Mutating a minibinder against a Chloroflexota gamma-butyrobetaine hydroxylase-like domain

The surface that the binder covers is a patch of beta strands and adjoining loops, where hydrophobic side chains lie among polar and acidic ones. It belongs to the target, a gamma-butyrobetaine hydroxylase-like N-terminal domain-containing protein from Chloroflexota. The binder is a helical minibinder of 90 residues.

Target sequence: MEQVILPDAINLEDDAVAILWEDAHRSPFPHRYLRLACPCANCVDEMSGKRTLDPDTVPREVKALDQMAVGKYGVQFLWSDAHYTGIYTYKVLRAACPCIICGEARASAKNSNGGSGSESGGG

Starting binder sequence: NPGLSDAELLEDFRRRHAAIRARVSAAAERGDPEAVRRLIAEHERLYEEIAGLLRAKGDPEALSQLENFFMFGMLLFYELLEEAEERAEQ

Structure prediction before any mutation:
């Protein structure tokens, strides 16, 4: 699908950054997990695309304190360690939803590329 | 207050910023861009107050954190100013 699913609400809860999407799906992103996934140039090397953020520099109790929409395509968070420069696109956030249903859908897509069951008669 | 630590000064900024933010949101909702502009100026004065105290203590990490909190707030408030201006033209 080419259409980007947009959030209806982004709630900064004690345990998670919870996104309610316009299709009624819910994504409960753990705070530290999302902070560690920050895509900004200080956290990811622009040249290589490799993560440069040392997880040990991020407090275990880090939380999103505030949020701001960026255009119609993403969100910035203000983190309690004063980090704010990452722009998380809605497309990437939806694709990275940590819920069990989305995780299984990603695993199923991977298996259908490499795991055709039509050869099972040979085995 | 000269007895506040860097962490306490940053927390004071965050608390007073949150109060300003709530007022900006309300002003934008009612389509009042002049109120938003006044609140942006209040936010700038808050920044200068806390930055002055942190500079006197000579802690560059705390100043960097304050700058980040402030810059995020400015981006948000200018977004809300645009929304207020659009509503006022209704």
């Amino acid at each position: 699908m080419e259409q980007v699913i947009l959030p209806d609400a982004i709630n900064l809860e004690d345990d998670a950054v919870a996104i309610l999407w316009e299709d009624a799906h819910r994504s409960p992103f753990p705070h530290r997990y999302l902070r560690l996934a920050c895509p900004c140039a200080n956290c990811v090397d622009e040249m290589s695309g490799k993560r440069t953020l040392d997880p040990d520099t991020v407090p275990r109790e880090v939380k999103a304190l505030d949020q701001m929409a960026v255009g119609k395509y993403g969100v910035q968070f203000l983190w309690s360690d004063a980090h704010y420069t990452g722009i998380y696109t809605y497309k990437v956030l939806r694709a990275a939803c940590p819920c069990i249903i989305c995780g299984e859908a990603r695993a199923s897509a991977k298996n259908s590329n490499g795991g055709s069951g039509s050869e099972s008669g040979g085995g | 207050n000269p007895g506040l630590s860097d962490a306490e000064l940053l927390e004071d900024f965050r608390r007073r910023h949150a109060a300003i933010r709530a007022r900006v949101s309300a002003a934008a909702e009612r389509g009042d861009p002049e109120a938003v502009r006044r609140l942006i100026a209040e936010h700038e004065r808050l920044y200068e107050e806390i930055a002055g105290l942190l500079r006197a203590k000579g802690d560059p990490e705390a100043l960097s954190q304050l700058e980040n909190f402030f810059m995020f707030g400015m981006l948000l408030f200018y977004e809300l100013l645009e929304e207020a201006e659009e509503r006022a033209e209704q």

At the start, binder helix 1 meets target L65 and D66, while helix 3 lies across target strand residues D66, Q67, M68, F77 and L78 and loop residues A82 and Y84. Each variant adds one binder mutation to the current lead, the best design so far, and is compared with it. All structures and binding effects here are computed, and none has been tested by experiment.

Problem: Does N68Y, in helix 3, make the binder stick better to the target?

Solution: No, predicted binding is far worse. Binder N68 hydrogen bonds to the backbone of target A82 and rests against A82 and Y84. With tyrosine, no reliable bound arrangement emerges, perhaps because the ring needs more room than this loop allows.

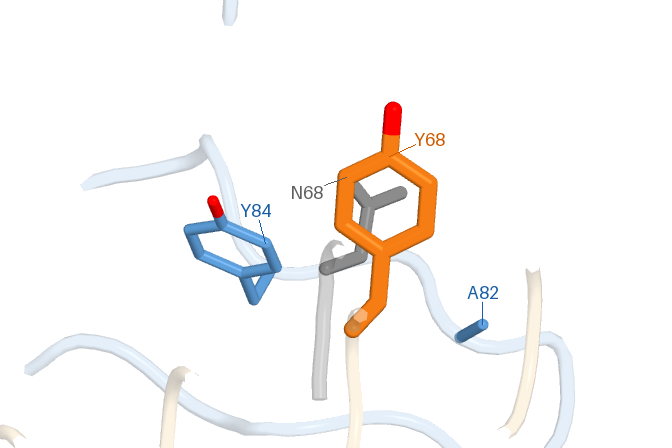
N68Y beside target A82 and Y84, with the old side chain in gray, the new one in orange and target residues in blue. Only one of the repeated predictions is pictured each time, with dashes for its possible hydrogen bonds; the description keeps to bonds found in a majority of the models.

Problem: What happens to binding when helix 3 carries E67M?

Solution: Binding is predicted to deteriorate sharply. Binder E67 has no consistent contact with the target, yet replacing its charge with a hydrophobic methionine leaves the binder's placement uncertain. The contacts do not explain this loss.

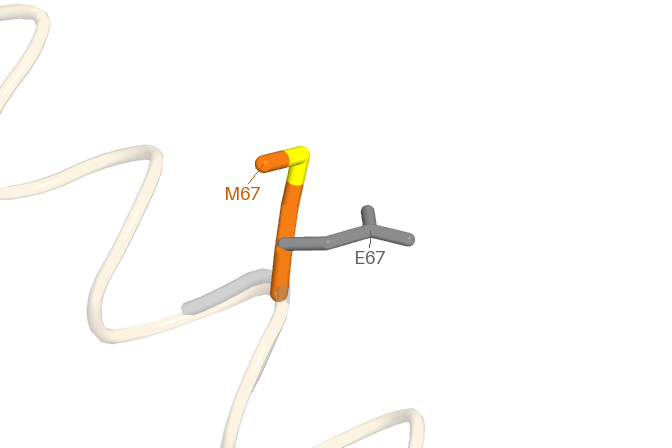
E67M laid onto the earlier design's pose, with no target residue close enough to draw.

Problem: Classify the effect of R14F, in helix 1, on binding as increased, decreased or unchanged.

Solution: Greatly decreased, by prediction. Binder R14 lies against target L65, whereas the phenylalanine variant cannot be placed with confidence. Arginine's flexible carbon chain may fit against that leucine in a way a rigid ring cannot.

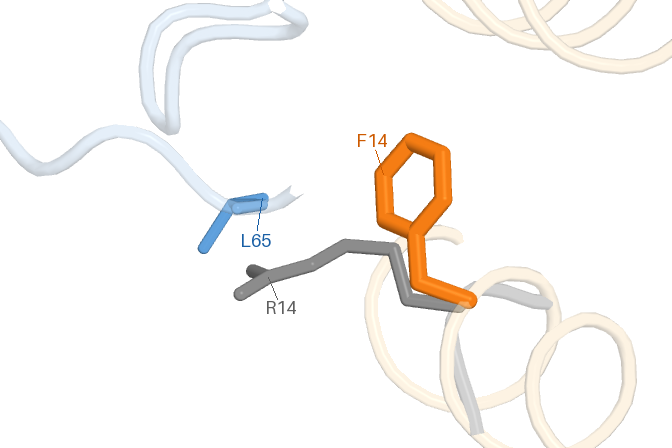
R14F laid onto the earlier design's pose, beside target L65.

Problem: Does N68W give the binder a better hold on the target?

Solution: No, the modelled hold is much weaker. Tryptophan replaces the asparagine that touches target A82 and Y84, and no dependable complex results. As with tyrosine, crowding at the loop is a plausible cause.

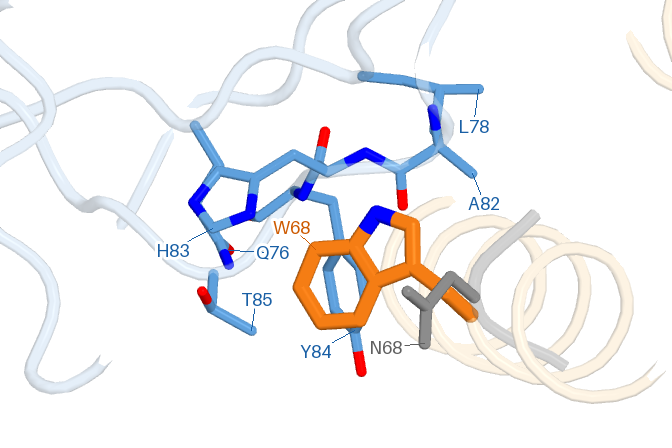
N68W laid onto the earlier design's pose, among target Q76, L78, A82, H83, Y84 and T85.

Problem: How does binding respond to F72M, in helix 3?

Solution: It is expected to fall steeply. Binder F72 sits in the middle of the patch, touching target D66, Q67, M68, F77, L78 and Y84. Methionine is also hydrophobic but yields no trustworthy bound structure, suggesting that the broad, flat shape of the ring matters.

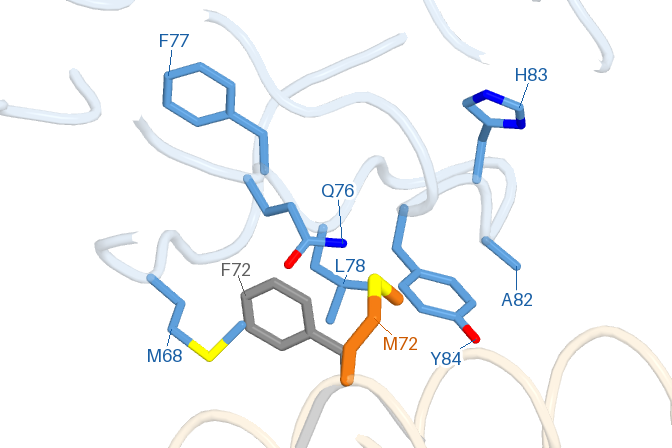
F72M laid onto the earlier design's pose, among target residues including M68, F77, L78 and Y84.

Problem: Is binding increased, decreased or unchanged by L76W, in helix 3?

Solution: Decreased, by a wide computed margin. Binder L76 makes a hydrophobic contact with target M68, and with tryptophan the binding mode becomes uncertain. The large indole may not fit the space that leucine fills.

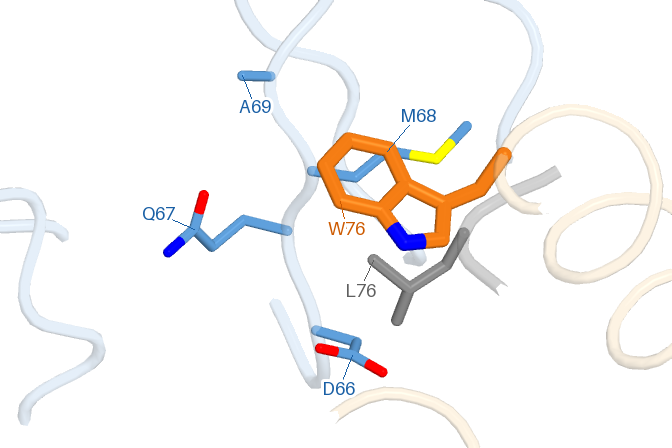
L76W near target D66, Q67, M68 and A69.

Problem: Does F72T help the binder stick?

Solution: No, predicted binding is far poorer, and the binder has no convincing position on the target. Small, polar threonine probably cannot span the surface from target M68 to Y84 that phenylalanine covers. The starting design is still the current lead.

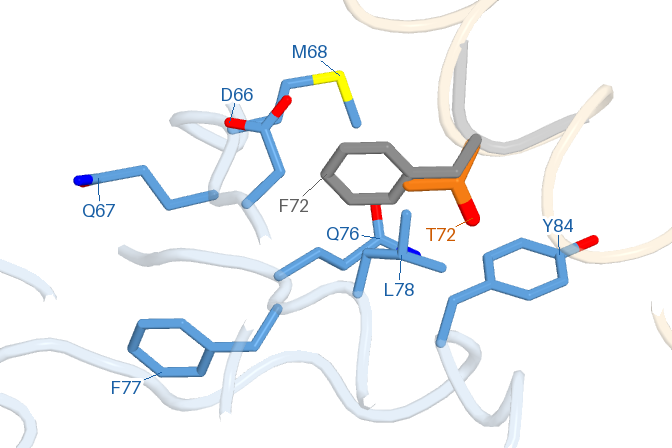
F72T laid onto the earlier design's pose, among target residues including D66, M68, L78 and Y84.

Problem: What happens to binding when the binder carries N68G?

Solution: Binding is predicted to improve greatly, and this variant becomes the current lead. Glycine gives up asparagine's hydrogen bond to the target A82 backbone and only grazes target L78, A82 and Y84. Having no side chain may let helix 3 settle more snugly on the target, repaying both the lost bond and glycine's usual cost to helix stability.

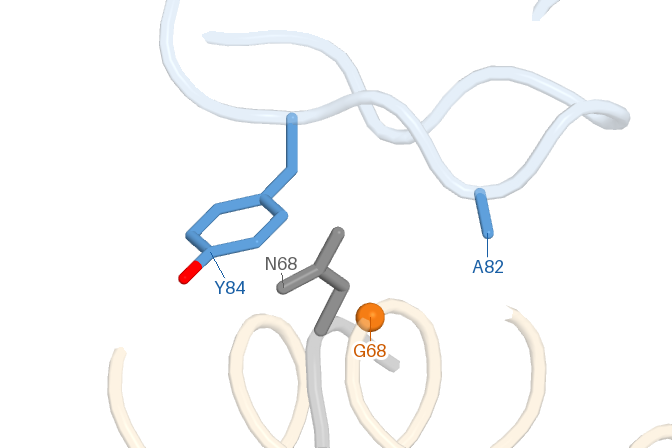
N68G beside target A82 and Y84.

Problem: Classify the effect of G68V on binding as increased, decreased or unchanged.

Solution: Strongly decreased in the model, so glycine stays. Valine presses on target A82 and Y84 more than glycine does, but binder L75 loses target Y84 and binder L76 loses target M68. The branched side chain seems to act as a wedge, gaining local contact at the expense of packing farther along the helix.

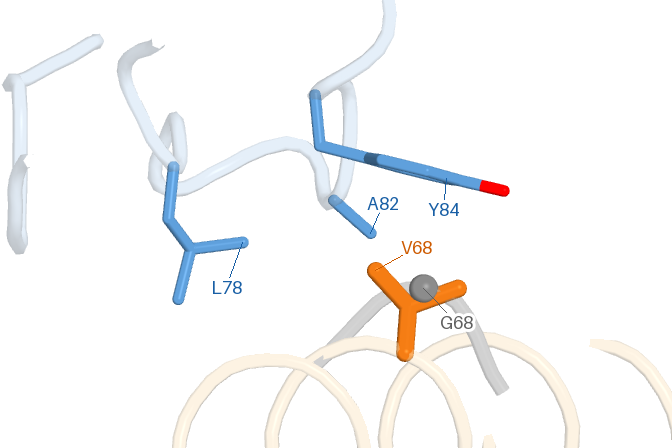
G68V beside target L78, A82 and Y84.

Problem: Does E89R, at the end of helix 3, tighten binding?

Solution: No, predicted binding stays roughly where it was, and the mutation is not kept. Neither glutamate nor arginine holds a contact with the target here, which probably explains why reversing the charge matters so little.

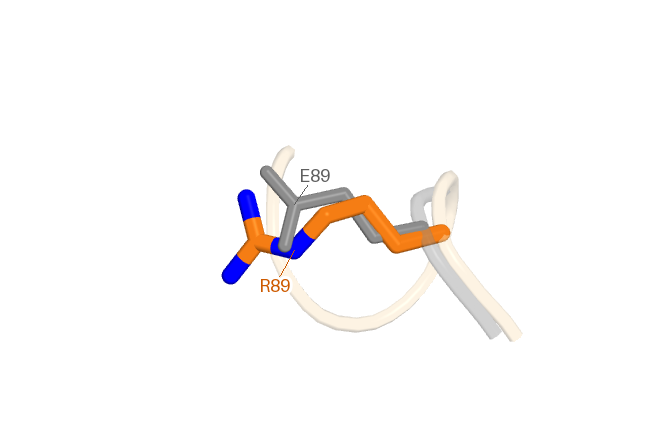
E89R with the old binder laid onto the new pose and no target residue close enough to draw.

Problem: What does D6S, early in helix 1, do to binding?

Solution: Binding is expected to stay level. Both the acidic aspartate and the neutral serine lack a lasting contact with the target, so there appears to be little to gain or lose. The current lead keeps D6.

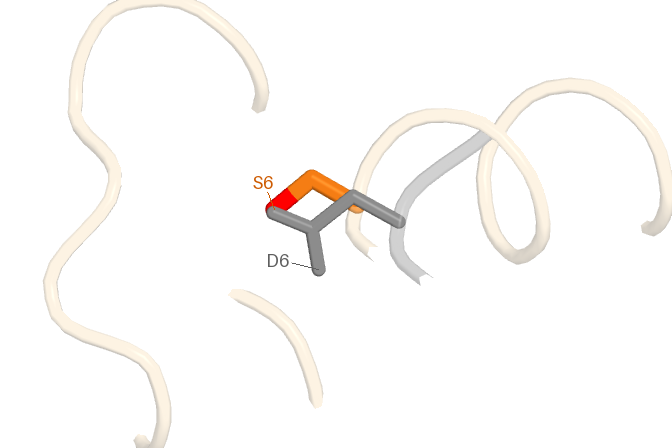
D6S, with no target residue near enough to be shown.

Problem: Is binding increased, decreased or unchanged by R14L?

Solution: Increased, by prediction, and R14L joins N68G in the current lead. Leucine rests against target L65, as arginine did. The partner is the same, so the gain may come from a better match, with a compact, uncharged aliphatic side chain meeting another of its kind.

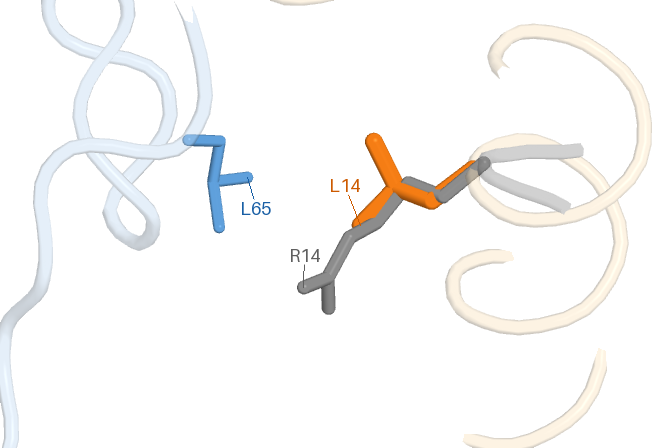
R14L beside target L65.

Problem: With binder L14 in place, does G68N make the binder stick better?

Solution: No, modelled binding is far worse, and glycine is retained. Asparagine recovers its hydrogen bond to the target A82 backbone and its packing with A82 and Y84, while binder R21 gains packing against target D66. These added contacts apparently cannot offset the cost of fitting a side chain against the loop.

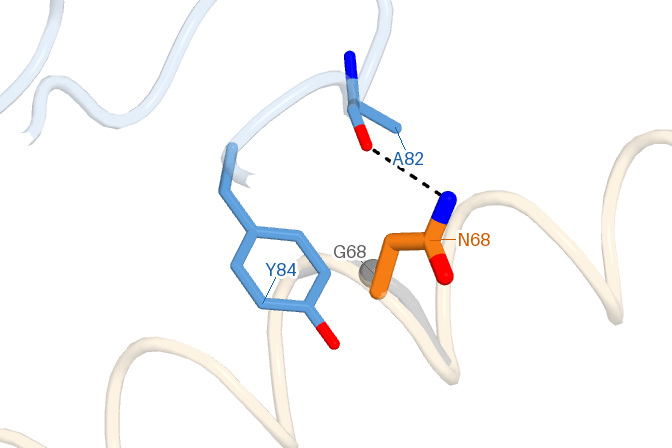
G68N beside target A82 and Y84.

Problem: What happens to binding when helix 3 carries E79N?

Solution: Predicted binding holds about level, so the current lead keeps E79. The glutamate just brushes target M68, and asparagine brushes target M68 and A69, while binder F72 loses its contact with target Q76. These seem to be marginal interactions on which little depends.

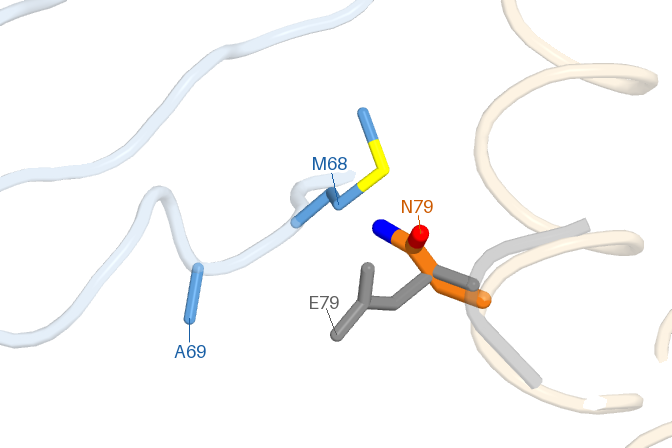
E79N near target M68 and A69.

Problem: Classify the effect of L76V on binding as increased, decreased or unchanged.

Solution: Decreased in the prediction, so leucine stays. Valine still touches target M68, but binder F72 no longer does. The shorter, beta-branched side chain may disturb how neighbouring binder residues share that methionine. Taken with L76W, this suggests that leucine is close to the size the site accepts.

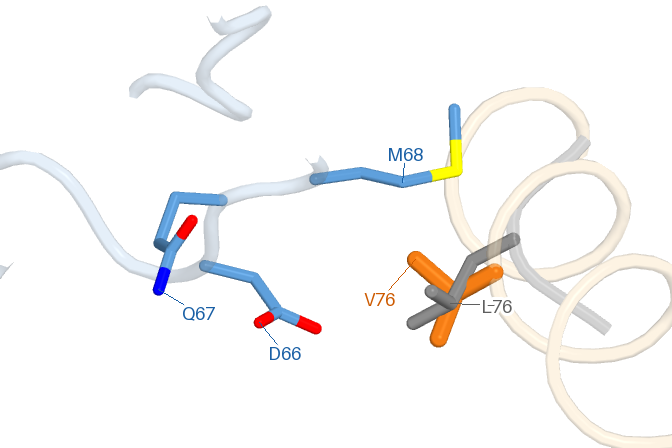
L76V near target D66, Q67 and M68.

Problem: Does L14F strengthen the binder's grip?

Solution: No, the computed grip is much weaker, and L14 is retained. Phenylalanine fails to keep leucine's contact with target L65, and binder L75 also parts from target Y84. As with R14F, the ring probably fits poorly, so hydrophobicity alone does not seem sufficient here.

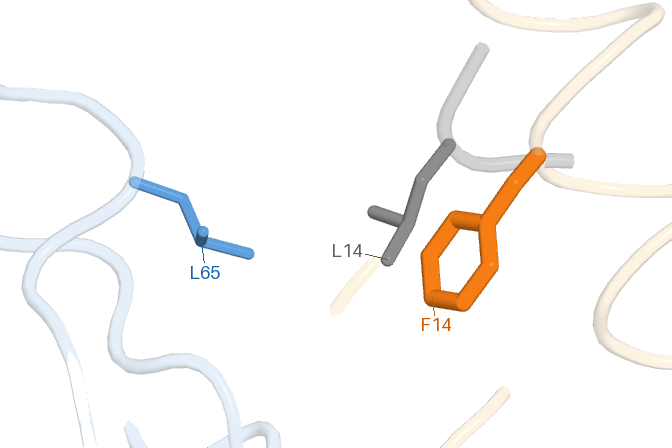
L14F beside target L65.

Problem: How does binding respond to H17Y, in helix 1?

Solution: It is predicted to improve, and H17Y is carried into the current lead. Histidine scarcely reaches target D66, whereas tyrosine forms a hydrogen bond with it. The longer side chain likely brings its hydroxyl within range of the aspartate, a good hydrogen bond acceptor.

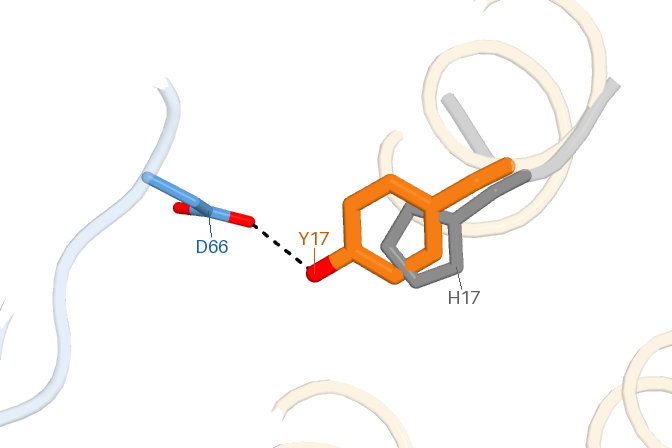
H17Y beside target D66.

Problem: Is binding increased, decreased or unchanged by R21E, also in helix 1?

Solution: Decreased, according to the model, so arginine stays. Binder R21 forms a salt bridge with target D66, and glutamate instead puts a negative charge near that acidic residue. Trading attraction for repulsion is the likely reason for the loss.

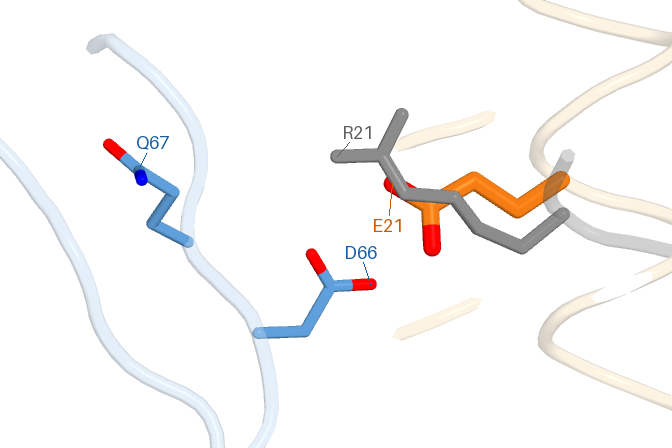
R21E near target D66 and Q67.

Problem: Does F72Q make the binder stick better to the target?

Solution: No, predicted binding is far worse. In the current lead, binder F72 contacts target D66, Q67, M68, Q76, F77, L78 and Y84, while the glutamine variant has no well-defined placement. A flexible polar amide is probably a poor substitute for a ring on this largely hydrophobic patch.

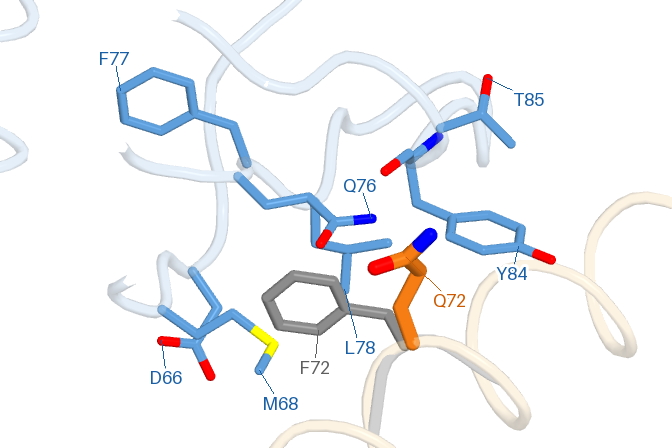
F72Q laid onto the earlier design's pose, among target residues including M68, Q76, F77, L78 and Y84.

The best design overall carries R14L, H17Y and N68G. Its predicted binding is far better than that of the starting design, and its interface is modelled with confidence.

Final binder sequence: NPGLSDAELLEDFLRRYAAIRARVSAAAERGDPEAVRRLIAEHERLYEEIAGLLRAKGDPEALSQLEGFFMFGMLLFYELLEEAEERAEQ

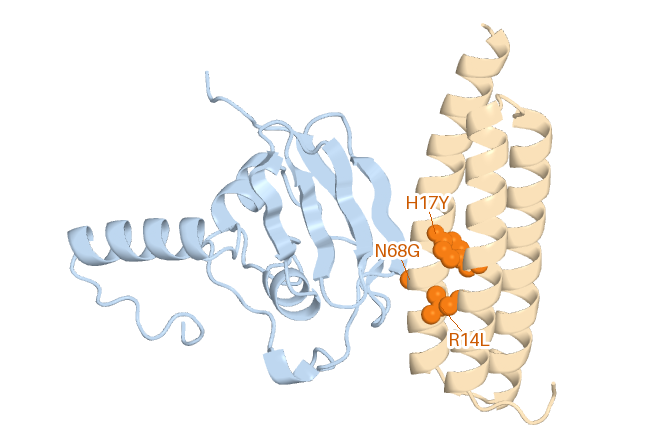
The whole final complex, with the target in pale blue, the binder in pale orange and the side chains that differ from the start as orange spheres.

For this target, the predictions favor a hydrophobic face on helix 3 centred on binder F72, whose ring covers the strands and reaches target Y84. They favor glycine at binder position 68, facing the loop, and leucine at position 76, against target M68. Around these, binder Q65 meets target A82, binder F69 meets target L78, S80 and A82, binder M71 meets target Y84, and binder L75 meets target M68 and Y84, although no variant probes those positions.

On helix 1, the predictions favor leucine at binder position 14 against target L65, with a hydrogen-bonding tyrosine at 17 and a positively charged arginine at 21, both directed at target D66. Binder positions 6, 79 and 89 appear indifferent to the mutations tried.

The predicted choices to avoid in the binder are adding a side chain at 68, giving up the ring at 72, phenylalanine at 14, tryptophan or valine at 76, and a negative charge at 21. Methionine at 67 is also strongly disfavored, a reminder that a position with no steady hold on the target is not always free to change.